An arginine near the end of a helix is the landmark of this site: the starting antibody reaches it with all three heavy-chain CDRs. It belongs to the target, a nitroreductase-family deazaflavin-dependent oxidoreductase from a Chloroflexota bacterium.

Target: MDEIGLSLAGDGRVALLTTSGSRTGQPRTTAVGFVEEPDGSILVAATDPEAAWARNLDADPACEVEIGGRRFEATADRLGSVDHARAVHELILRYGTPSEGLGRGPSFRLEPIGEND

Starting Fv: VH: EVQLQESGPSLVKPSQTLSLTCSVTGDSVIRESWSWIRKFPGNKLEYMGYISVFGGTDYHPSLKSRISITRDTSKNQYYLQLNSVTTEDTATYYCASLLRSVWGAGTTVTVSS VL: DIVLTQSPATLSVTPGDSVSLSCRASQSVKSYLHWYQQKSHESPRLLIKYASIRESGIPSRFSGSGSGTDFTLSINSVETEDFGMYFCQQSLALPLTFGGGTKLEIK

Predicted structure:
């Protein structure tokens, strides 16, 4: 995890996503852009179809999310095509710079787990 | 619970610069993208541009040569600057977050001699 | 720029009538078409997002349909609070654009 990603996550501009490595079982943390849903879940998308964090979530949907000092456990669900297109479009609007790969990689809904969603 | 409030002059002379402020409460100005939208007499809406979470801007092509959108994290505000105004810039100006569907109440600016 | 053409420009109805408002895009916007209501002296309010998804808190008498270039906002049994301006807005391409509006007024 680089210093720029940690700074942006500390500001609440991106999320720190921690997944379990699909081959190693070791935690892997990466900074990802997000869009927040009214129910408190977040939408994320990979720019690369082979992104390690996306493969990790496919293998084990349990993850941890940190946004601006808020930290919570979540479970990931792959988005269907309609919600994927919406998530990608909202990510582009939120962050401003179109990512040529963003719509090509998988996307997920991260739903908080715990006392109460 | 995010709230937006526009402020600025209600009257600006032709050829001057129109400067408006949007005060943001309920969240930090760096955590969302923020837009300026105006409504002309006759009820026509125009998206003017926005500033993204990372500070990049995008402007309507017809305004690109004379518009600037900036923000100030310490004051939790973002701004519209429109140079070289004419009477055709008379409108009600709104600050908004389109992703959160939150709009300010709007401020009417008249451009007149 | 993607041009959105709304029709009719004005729609005069009696409360209880059902109406449809049209928005046509100059090129496909897929499903990235949204509907706003604006009453006098108020800011715009999002009604329908992504062509057919009703925003939270919007009455079920409002519905949206269409994709590509042709979109419809339907209001079943218009109520007195529904009178005002209605705008479509596309978000497929920058710059974001609005339609010219339809005024819904009492007959």
């Amino acid at each position: 995890m680089d210093e720029i990603g940690l700074s942006l996550a500390g500001d609440g501009r991106v999320a720190l996503l921690t997944t379990s490595g699909s081959r190693t079982g070791q935690p892997r943390t990466t900074a990802v852009g997000f869009v927040e849903e009214p129910d408190g879940s977040i939408l994320v998308a990979a720019t690369d179809p082979e992104a390690a964090w996306a493969r990790n979530l496919d293998a084990d949907p349990a993850c941890e999310v940190e946004i601006g000092g808020r930290r919570f456990e979540a479970t990931a669900d792959r988005l269907g095509s309609v919600d994927h297109a919406r998530a990608v479009h909202e990510l582009i609007l939120r962050y401003g710079t179109p990512s040529e790969g963003l719509g090509r990689g998988p996307s997920f809904r991260l739903e908080p787990i715990g006392e109460n969603d | 619970e995010v709230q937006l409030q526009e402020s600025g002059p209600s009257l600006v002379k032709p050829s001057q610069t129109l400067s408006l402020t949007c005060s943001v409460t309920g969240d930090s100005v760096i955590r969302e993208s923020w837009s300026w939208i105006r409504k002309f007499p006759g009820n026509k809406l125009e998206y003017m541009g926005y500033i993204s979470v990372f500070g990049g801007t995008d402007y309507h092509p017809s305004l690109k040569s004379r518009i600037s959108i900036t923000r100030d994290t310490s004051k939790n505000q973002y701004y519209l600057q429109l140079n070289s105004v004419t009477t055709e810039d008379t409108a009600t100006y709104y600050c908004a977050s389109l992703l959160r569907s939150v709009w300010g109440a709007g401020t009417t600016v008249t451009v007149s001699s | 720029d993607i041009v959105l053409t709304q029709s009719p420009a004005t729609l005069s109805v009696t409360p209880g009538d059902s109406v449809s408002l049209s928005c046509r895009a100059s090129q496909s916007v897929k499903s990235y078409l949204h509907w706003y209501q604006q009453k006098s002296h108020e800011s715009p309010r999002l009604l329908i997002k992504y062509a057919s998804i009703r925003e939270s808190g919007i009455p079920s008498r409002f519905s949206g349909s269409g994709s590509g270039t042709d979109f419809t906002l339907s209001i079943n049994s218009v109520e007195t609070e529904d009178f005002g301006m209605y705008f479509c807005q596309q978000s497929l391409a920058l710059p974001l654009t609005f339609g010219g509006g339809t005024k819904l007024e009492i007959k």

Heavy- and light-chain residues carry H: and L:, target residues have no prefix, and numbering is sequential along each chain. The landmark is Arg94, in the helical stretch from Ala85 to Tyr95. Gly96 follows in a loop, and the segment from Leu8 to Val14 lies alongside.

All structures and effects here are computed, by comparing predicted interfaces, and none is measured. Each variant is built on and judged against the template, the best design so far.

## Position 32 in CDR-L1

The first variant has phenylalanine in place of L:Tyr32, which packs on His89 and hydrogen-bonds to the Ala85 backbone. The predicted outcome is a gain in binding, and this becomes the template. The ring keeps His89 and trades the hydrogen bond for packing on Ala85. A nonpolar edge may suit that small hydrophobic residue, though the contacts alone hardly explain the gain.

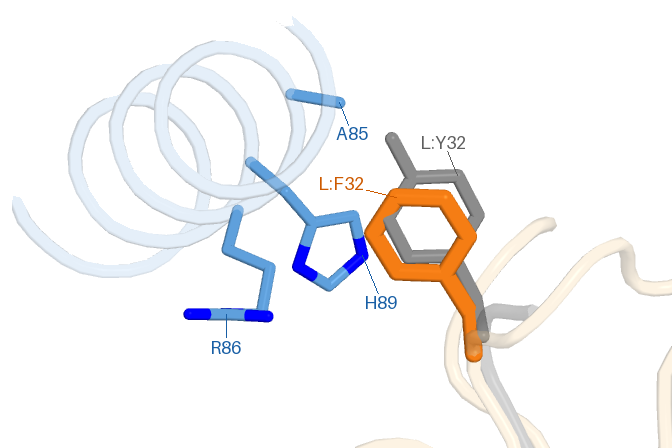
Phenylalanine in place of L:Tyr32 near Ala85, Arg86 and His89, with the old side chain gray, the new one orange and target residues blue. In every panel, a dashed line is a polar contact in that particular model; the discussion ignores those that don't recur across predictions.

## CDR-H2 and CDR-L3

Phenylalanine goes in place of H:Ser52, which packs on Tyr95 and hydrogen-bonds to its backbone, and aspartate in place of L:Leu92, which only grazes His89. The pair is predicted to enhance affinity, and both are carried forward. H:Phe52 spreads across Leu93, Arg94, Tyr95 and Gly96, while L:Asp92 makes no lasting contact. Covering the helix end with a ring is the likelier cause, but neither mutation is tested alone.

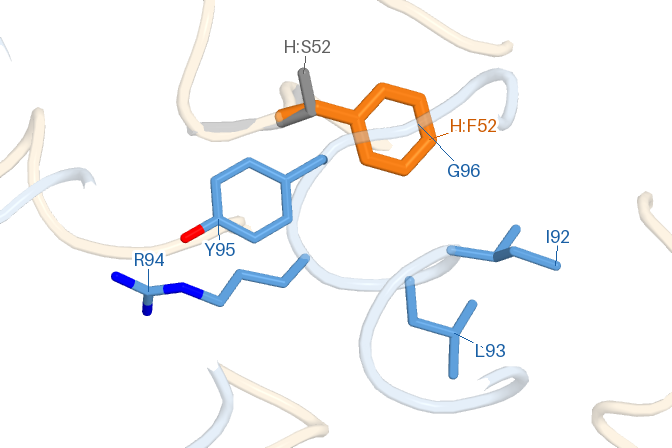
Phenylalanine in place of H:Ser52, with Ile92 through Gly96.

## Heavy-chain positions 33 and 53

Here we examine tyrosine in place of H:Ser33 and glutamate in place of H:Val53. The serine packs on Arg94 and hydrogen-bonds to the Leu93 backbone; the valine packs against Arg13, Arg94 and Tyr95 and shares a main-chain hydrogen bond with Arg94. Predicted binding is greatly diminished. No reliable pose emerges, so crowding by the tyrosine and burial of the glutamate's charge are only guesses.

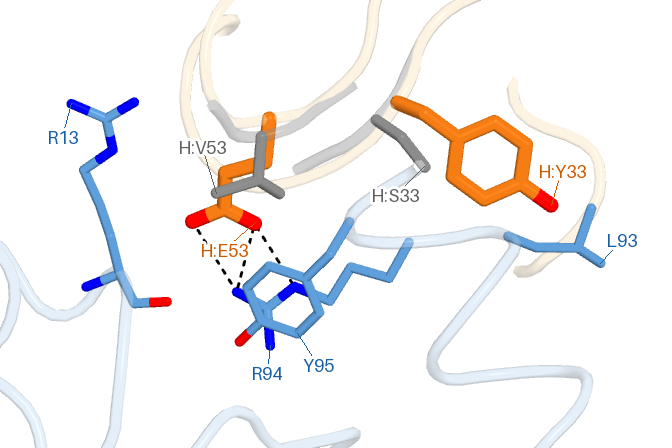
Glutamate in place of H:Val53 and tyrosine in place of H:Ser33, with Arg13, Leu93, Arg94 and Tyr95.

## An aliphatic residue at H:52

Next comes isoleucine in place of H:Phe52, the ring covering Leu93 through Gly96. The modelled consequence for complex formation is a loss, so phenylalanine stays. Isoleucine still touches Arg94, Tyr95 and Gly96 but misses Leu93. Both residues are hydrophobic, which suggests that the ring's breadth and flatness matter.

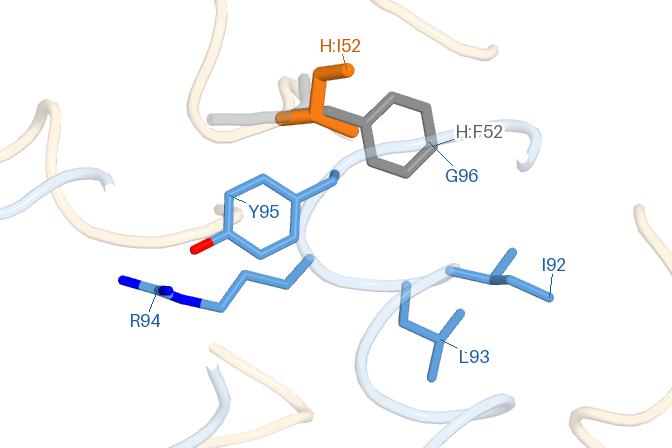
Isoleucine in place of H:Phe52, with Ile92 through Gly96.

## Positions H:58 and L:94

This variant has glutamine in place of H:Asp58 and arginine in place of L:Leu94; neither original touches the target consistently. The outcome is a predicted gain in binding, and both enter the template. L:Arg94 packs on Gly96 and hydrogen-bonds to its backbone, H:Leu98 now meets Leu93, and H:Gln58 stays out of contact. A long hydrogen-bond donor plausibly suits the exposed backbone at a glycine, although removing the aspartate's charge could also contribute.

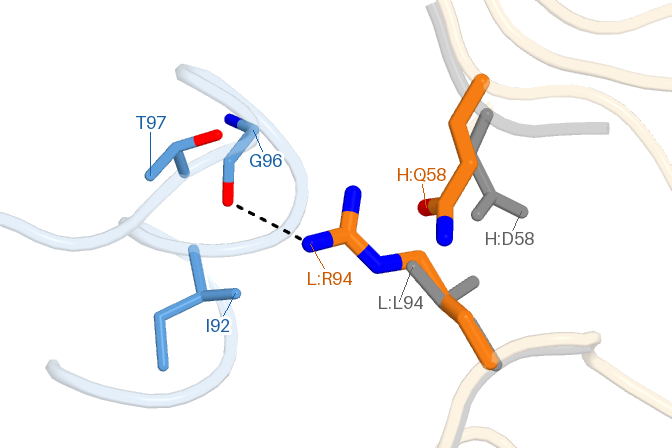
Arginine in place of L:Leu94 and glutamine in place of H:Asp58, with Ile92, Gly96 and Thr97.

## Two aromatic positions

Leucine goes in place of H:Phe54, which rests on Leu8, Val14 and Tyr95, and tyrosine returns in place of L:Phe32, which lies on Ala85 and His89. The pair is computed to be about affinity-neutral, and the template stands. The leucine misses Val14, the tyrosine touches only His89, and H:Phe52 slips off Leu93, while the H:Val53 backbone gains a hydrogen bond to Arg13. That bond may offset the lost packing, or the lost contacts may matter little.

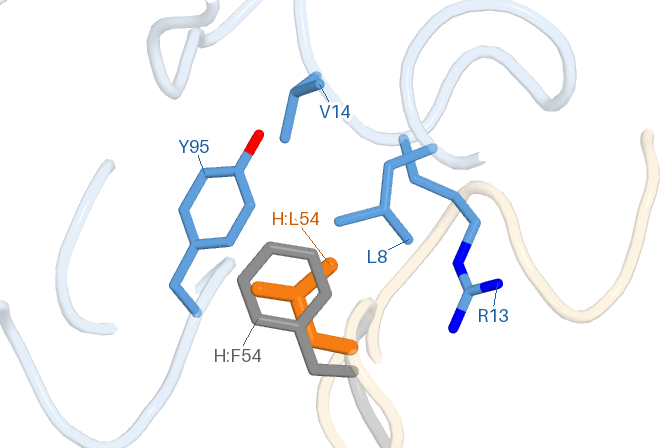
Leucine in place of H:Phe54, with Leu8, Arg13, Val14 and Tyr95.

## Around His89

Here the mutations are lysine in place of L:Phe32, the ring on Ala85 and His89, and alanine in place of L:Ser91, which in the template hydrogen-bonds to His89 through both backbone and side chain. Binding is predicted to be sharply diminished. The lysine touches only His89, the alanine keeps just the backbone bond, and L:Tyr50 loses its own hydrogen bond to His89. The histidine seems to need its aromatic cover, its polar partners, or both.

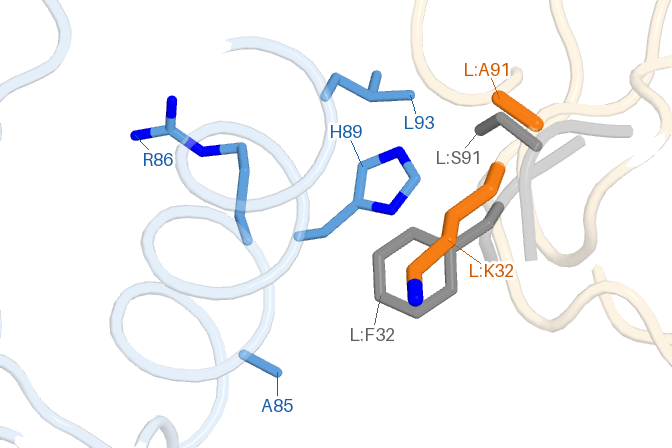
Lysine in place of L:Phe32 and alanine in place of L:Ser91, with Ala85, Arg86, His89 and Leu93.

## Two neighbours of Arg94

Tryptophan goes in place of H:Val53, which sits against Arg13, Arg94 and Tyr95, and lysine in place of H:Leu99, which packs on Glu90, Leu93 and Arg94. For complex formation the prediction is a large loss. The model cannot settle on a pose. Tryptophan may be too bulky, and lysine would bring positive charge beside Arg94, but either could be responsible.

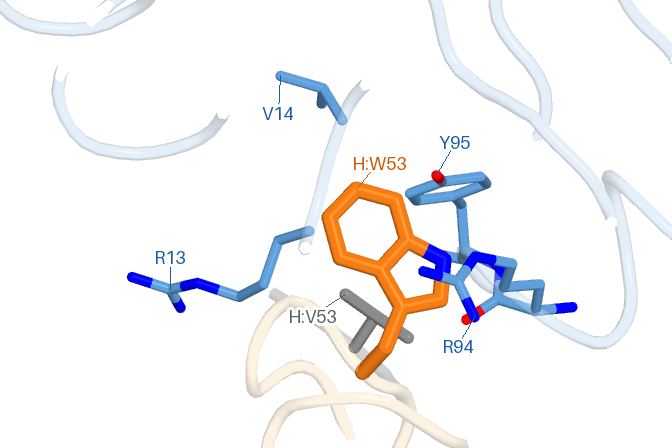
Tryptophan in place of H:Val53, laid onto the template's pose, with Arg13, Val14, Arg94 and Tyr95.

## Rings at H:33 and H:54

This variant combines tyrosine in place of H:Ser33, the contact to Leu93 and Arg94, with tryptophan in place of H:Phe54, the contact to Leu8, Val14 and Tyr95. The expected outcome is a large loss of binding. The tyrosine packs on Leu93 and Arg94 without the serine's hydrogen bond. The tryptophan bonds to the Tyr95 backbone but misses Val14. H:Phe52 loses Leu93 and Arg94, and H:Arg31 loses Gly12, as though the added bulk displaces its neighbours.

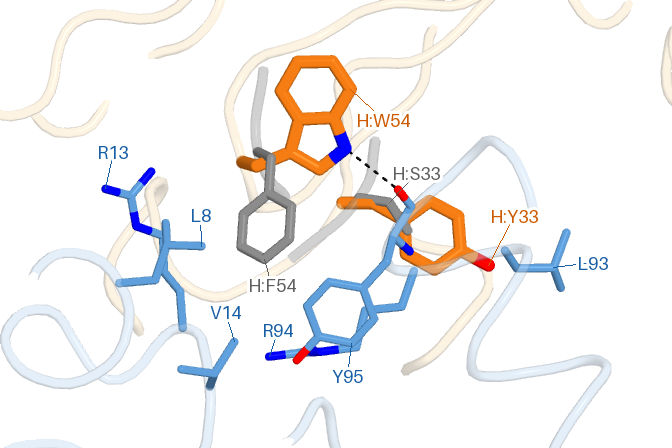
Tryptophan in place of H:Phe54 and tyrosine in place of H:Ser33, with Leu8, Arg13, Val14 and Leu93 through Tyr95.

## Adjacent positions in CDR-H2

Arginine goes in place of H:Phe52 and serine in place of H:Val53, two residues that both pack on Arg94 and Tyr95. The prediction marks this pair as strongly affinity-reducing. There is no dependable pose to inspect. Presumably it is costly to turn this hydrophobic patch polar, especially with a positive charge near the target's arginines.

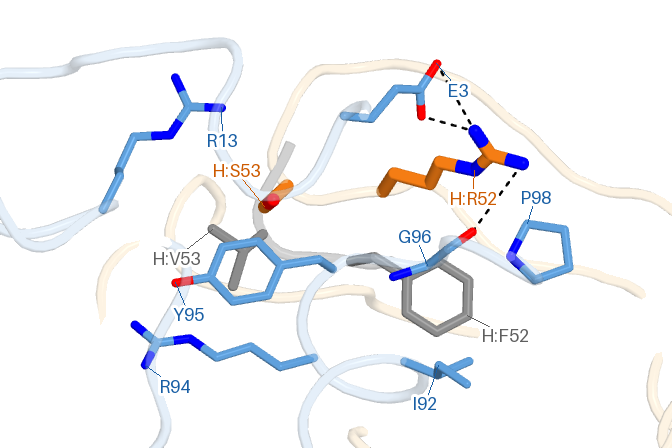
Arginine in place of H:Phe52 and serine in place of H:Val53, with target residues including Arg13, Arg94, Tyr95 and Gly96.

## Two positions in CDR-H1

Here we examine glutamate in place of H:Arg31, along with tyrosine in place of H:Ser33, the small residue against Leu93 and Arg94. The arginine hydrogen-bonds to the Asp11 backbone, packs on Gly12 and bonds to Arg94 through its own main chain. Modelled binding is greatly diminished.

The glutamate keeps only the main-chain bond, and the tyrosine again packs on Leu93 and Arg94. H:Ile30 leaves Asp11 and Arg13, and H:Phe52 leaves Arg94, though H:Arg100 picks up Glu36. Repulsion from Asp11 is plausible. Still, every variant with H:Tyr33 has fared badly, which makes it a suspect even though it never appears alone.

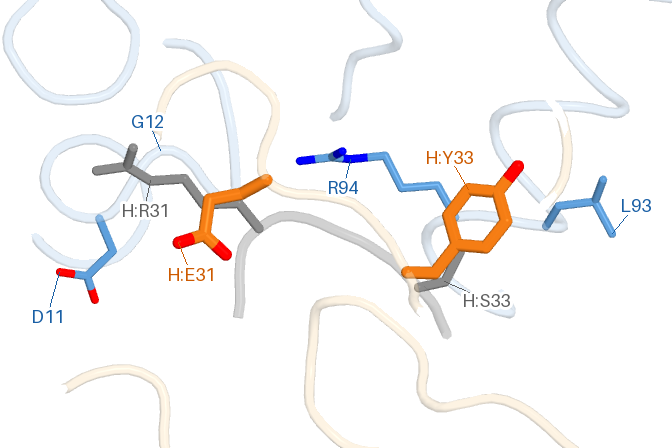
Glutamate in place of H:Arg31 and tyrosine in place of H:Ser33, with Asp11, Gly12, Leu93 and Arg94.

## Positions H:33 and L:94

Alanine goes in place of H:Ser33, which hydrogen-bonds to the Leu93 backbone, and phenylalanine in place of L:Arg94, which bonds to that of Gly96. The computed consequence for the complex is essentially no difference, and the template is kept. Both bonds disappear, but the alanine still packs on Arg94, the phenylalanine finds Leu93, and the H:Val53 backbone bonds to Arg13. The new contacts apparently make up for the old.

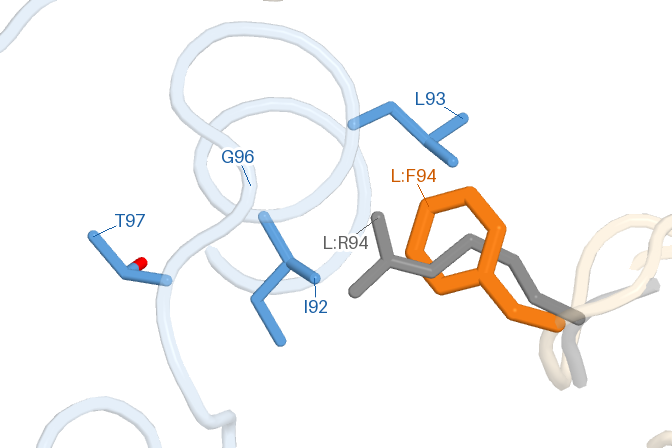
Phenylalanine in place of L:Arg94, with Ile92, Leu93, Gly96 and Thr97.

## The phenylalanines of CDR-H2

This variant has lysine in place of H:Phe52, which covers Leu93 through Gly96, and glycine in place of H:Phe54, which covers Leu8, Val14 and Tyr95. The predicted outcome is a large loss of binding. The lysine reaches only Gly96, and the glycine just brushes Arg13. H:Ser33 trades packing on Arg94 for a bond to its backbone, H:Val53 bonds to Arg13, and L:Arg94 loses its bond to Gly96. The new polar contacts seem unable to replace the hydrophobic cover around Tyr95.

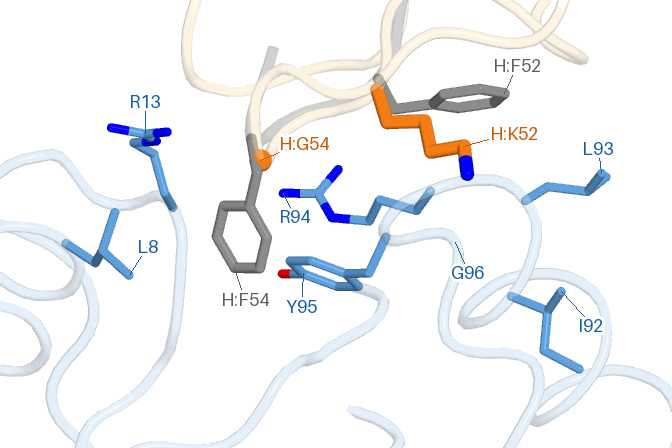
Lysine in place of H:Phe52 and glycine in place of H:Phe54, with Leu8, Arg13 and Ile92 through Gly96.

## Position 30 in CDR-H1

Lysine goes in place of H:Ile30, which packs on Asp11 and Arg13. The mutation is predicted to be roughly affinity-neutral and is not adopted. Lysine keeps both contacts and adds a salt bridge to Asp11. The cost of desolvation and the nearby charge of Arg13 may cancel the benefit.

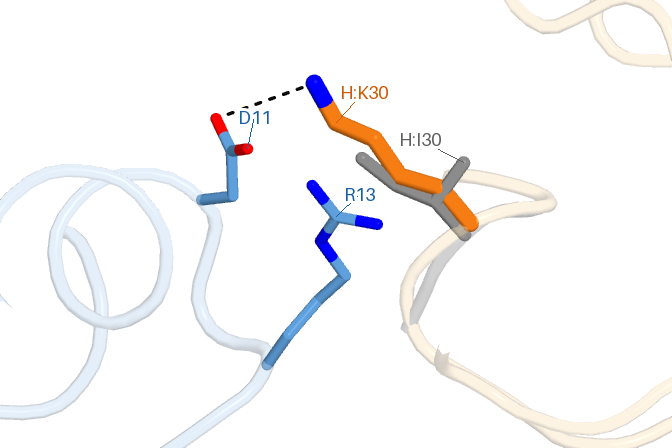
Lysine in place of H:Ile30, with Asp11 and Arg13.

## Positions H:33 and H:100

Here the mutations are alanine in place of H:Ser33, which touches Leu93 and Arg94, and lysine in place of H:Arg100, which has no stable target contact. Predicted binding is essentially unaffected, so the template remains. The alanine packs on Arg94, the lysine stays clear, and L:Leu96 takes up Leu93 as H:Phe52 releases it. Again the serine's hydrogen bond looks dispensable when the replacement is small.

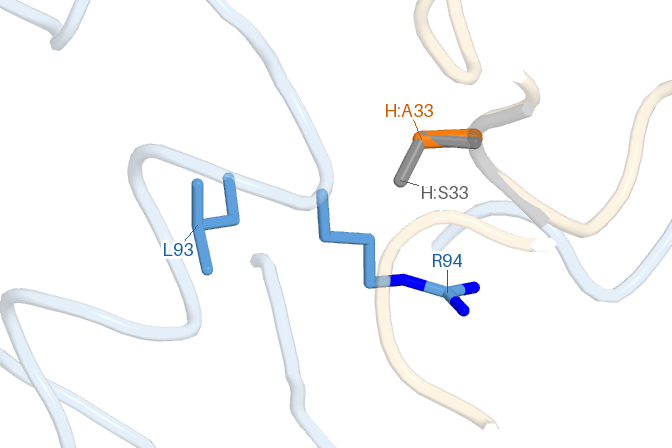
Alanine in place of H:Ser33, with Leu93 and Arg94.

## An acid at H:33

Now glutamate goes in place of H:Ser33, which packs on Arg94 and bonds to the Leu93 backbone. The modelled consequence for complex formation is a loss. Glutamate packs on Arg94 but forms no salt bridge. H:Leu98 loses Leu93, and the hydrogen bond from L:Arg94 moves from Gly96 to the Ile92 backbone. Since alanine does without the serine's bond, added size or charge is the likelier problem.

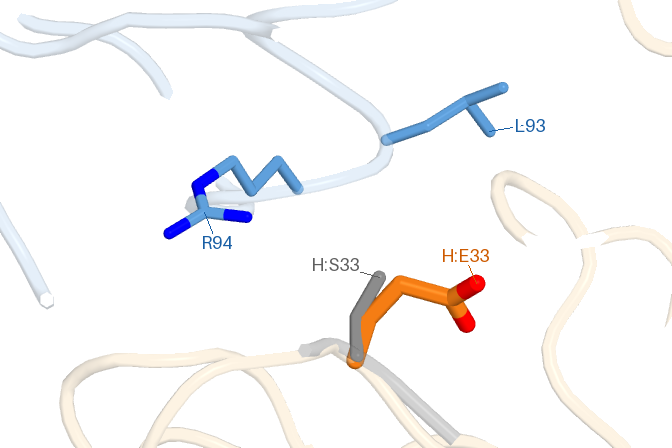
Glutamate in place of H:Ser33, with Leu93 and Arg94.

## What the target favors

The best design carries L:Phe32, H:Phe52, L:Asp92, H:Gln58 and L:Arg94, and its predicted binding is far better than that of the starting antibody.

Final Fv: VH: EVQLQESGPSLVKPSQTLSLTCSVTGDSVIRESWSWIRKFPGNKLEYMGYIFVFGGTQYHPSLKSRISITRDTSKNQYYLQLNSVTTEDTATYYCASLLRSVWGAGTTVTVSS VL: DIVLTQSPATLSVTPGDSVSLSCRASQSVKSFLHWYQQKSHESPRLLIKYASIRESGIPSRFSGSGSGTDFTLSINSVETEDFGMYFCQQSDARPLTFGGGTKLEIK

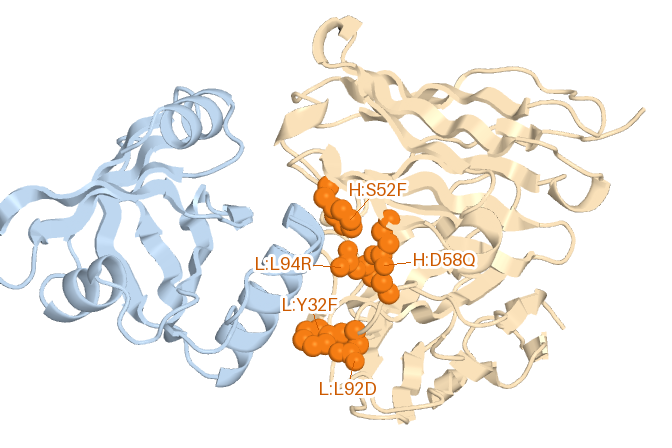
The final complex, with the target pale blue, the binder pale orange and side chains that differ from the start as orange spheres.

The predictions favor hydrophobic cover over the helix end from Leu93 to Gly96: a flat aromatic at H:52, a compact valine at H:53, phenylalanine or perhaps leucine at H:54, and leucines at H:98 and H:99. Arg94 is held by this packing, by the backbones of H:Arg31 and H:Val53, and by a salt bridge to H:Glu32, which is never varied. Position H:33 does best small, as serine or alanine.

At His89, the models favor an aromatic at L:32, with phenylalanine ahead in the direct comparison, and hydrogen bonds from L:Ser91 and L:Tyr50. The edges look more permissive: L:94 can offer arginine to Gly96 or apparently phenylalanine to Leu93, and H:30 accepts isoleucine or lysine.

The predictions argue against bulk or acid at H:33 and against charged residues in the packing positions H:52, H:53, H:99 and L:32. They also disfavor an acid at H:31 and tryptophan at H:53 or H:54. Most of these warnings come from paired mutations, so they apply more firmly to the combinations than to any single residue.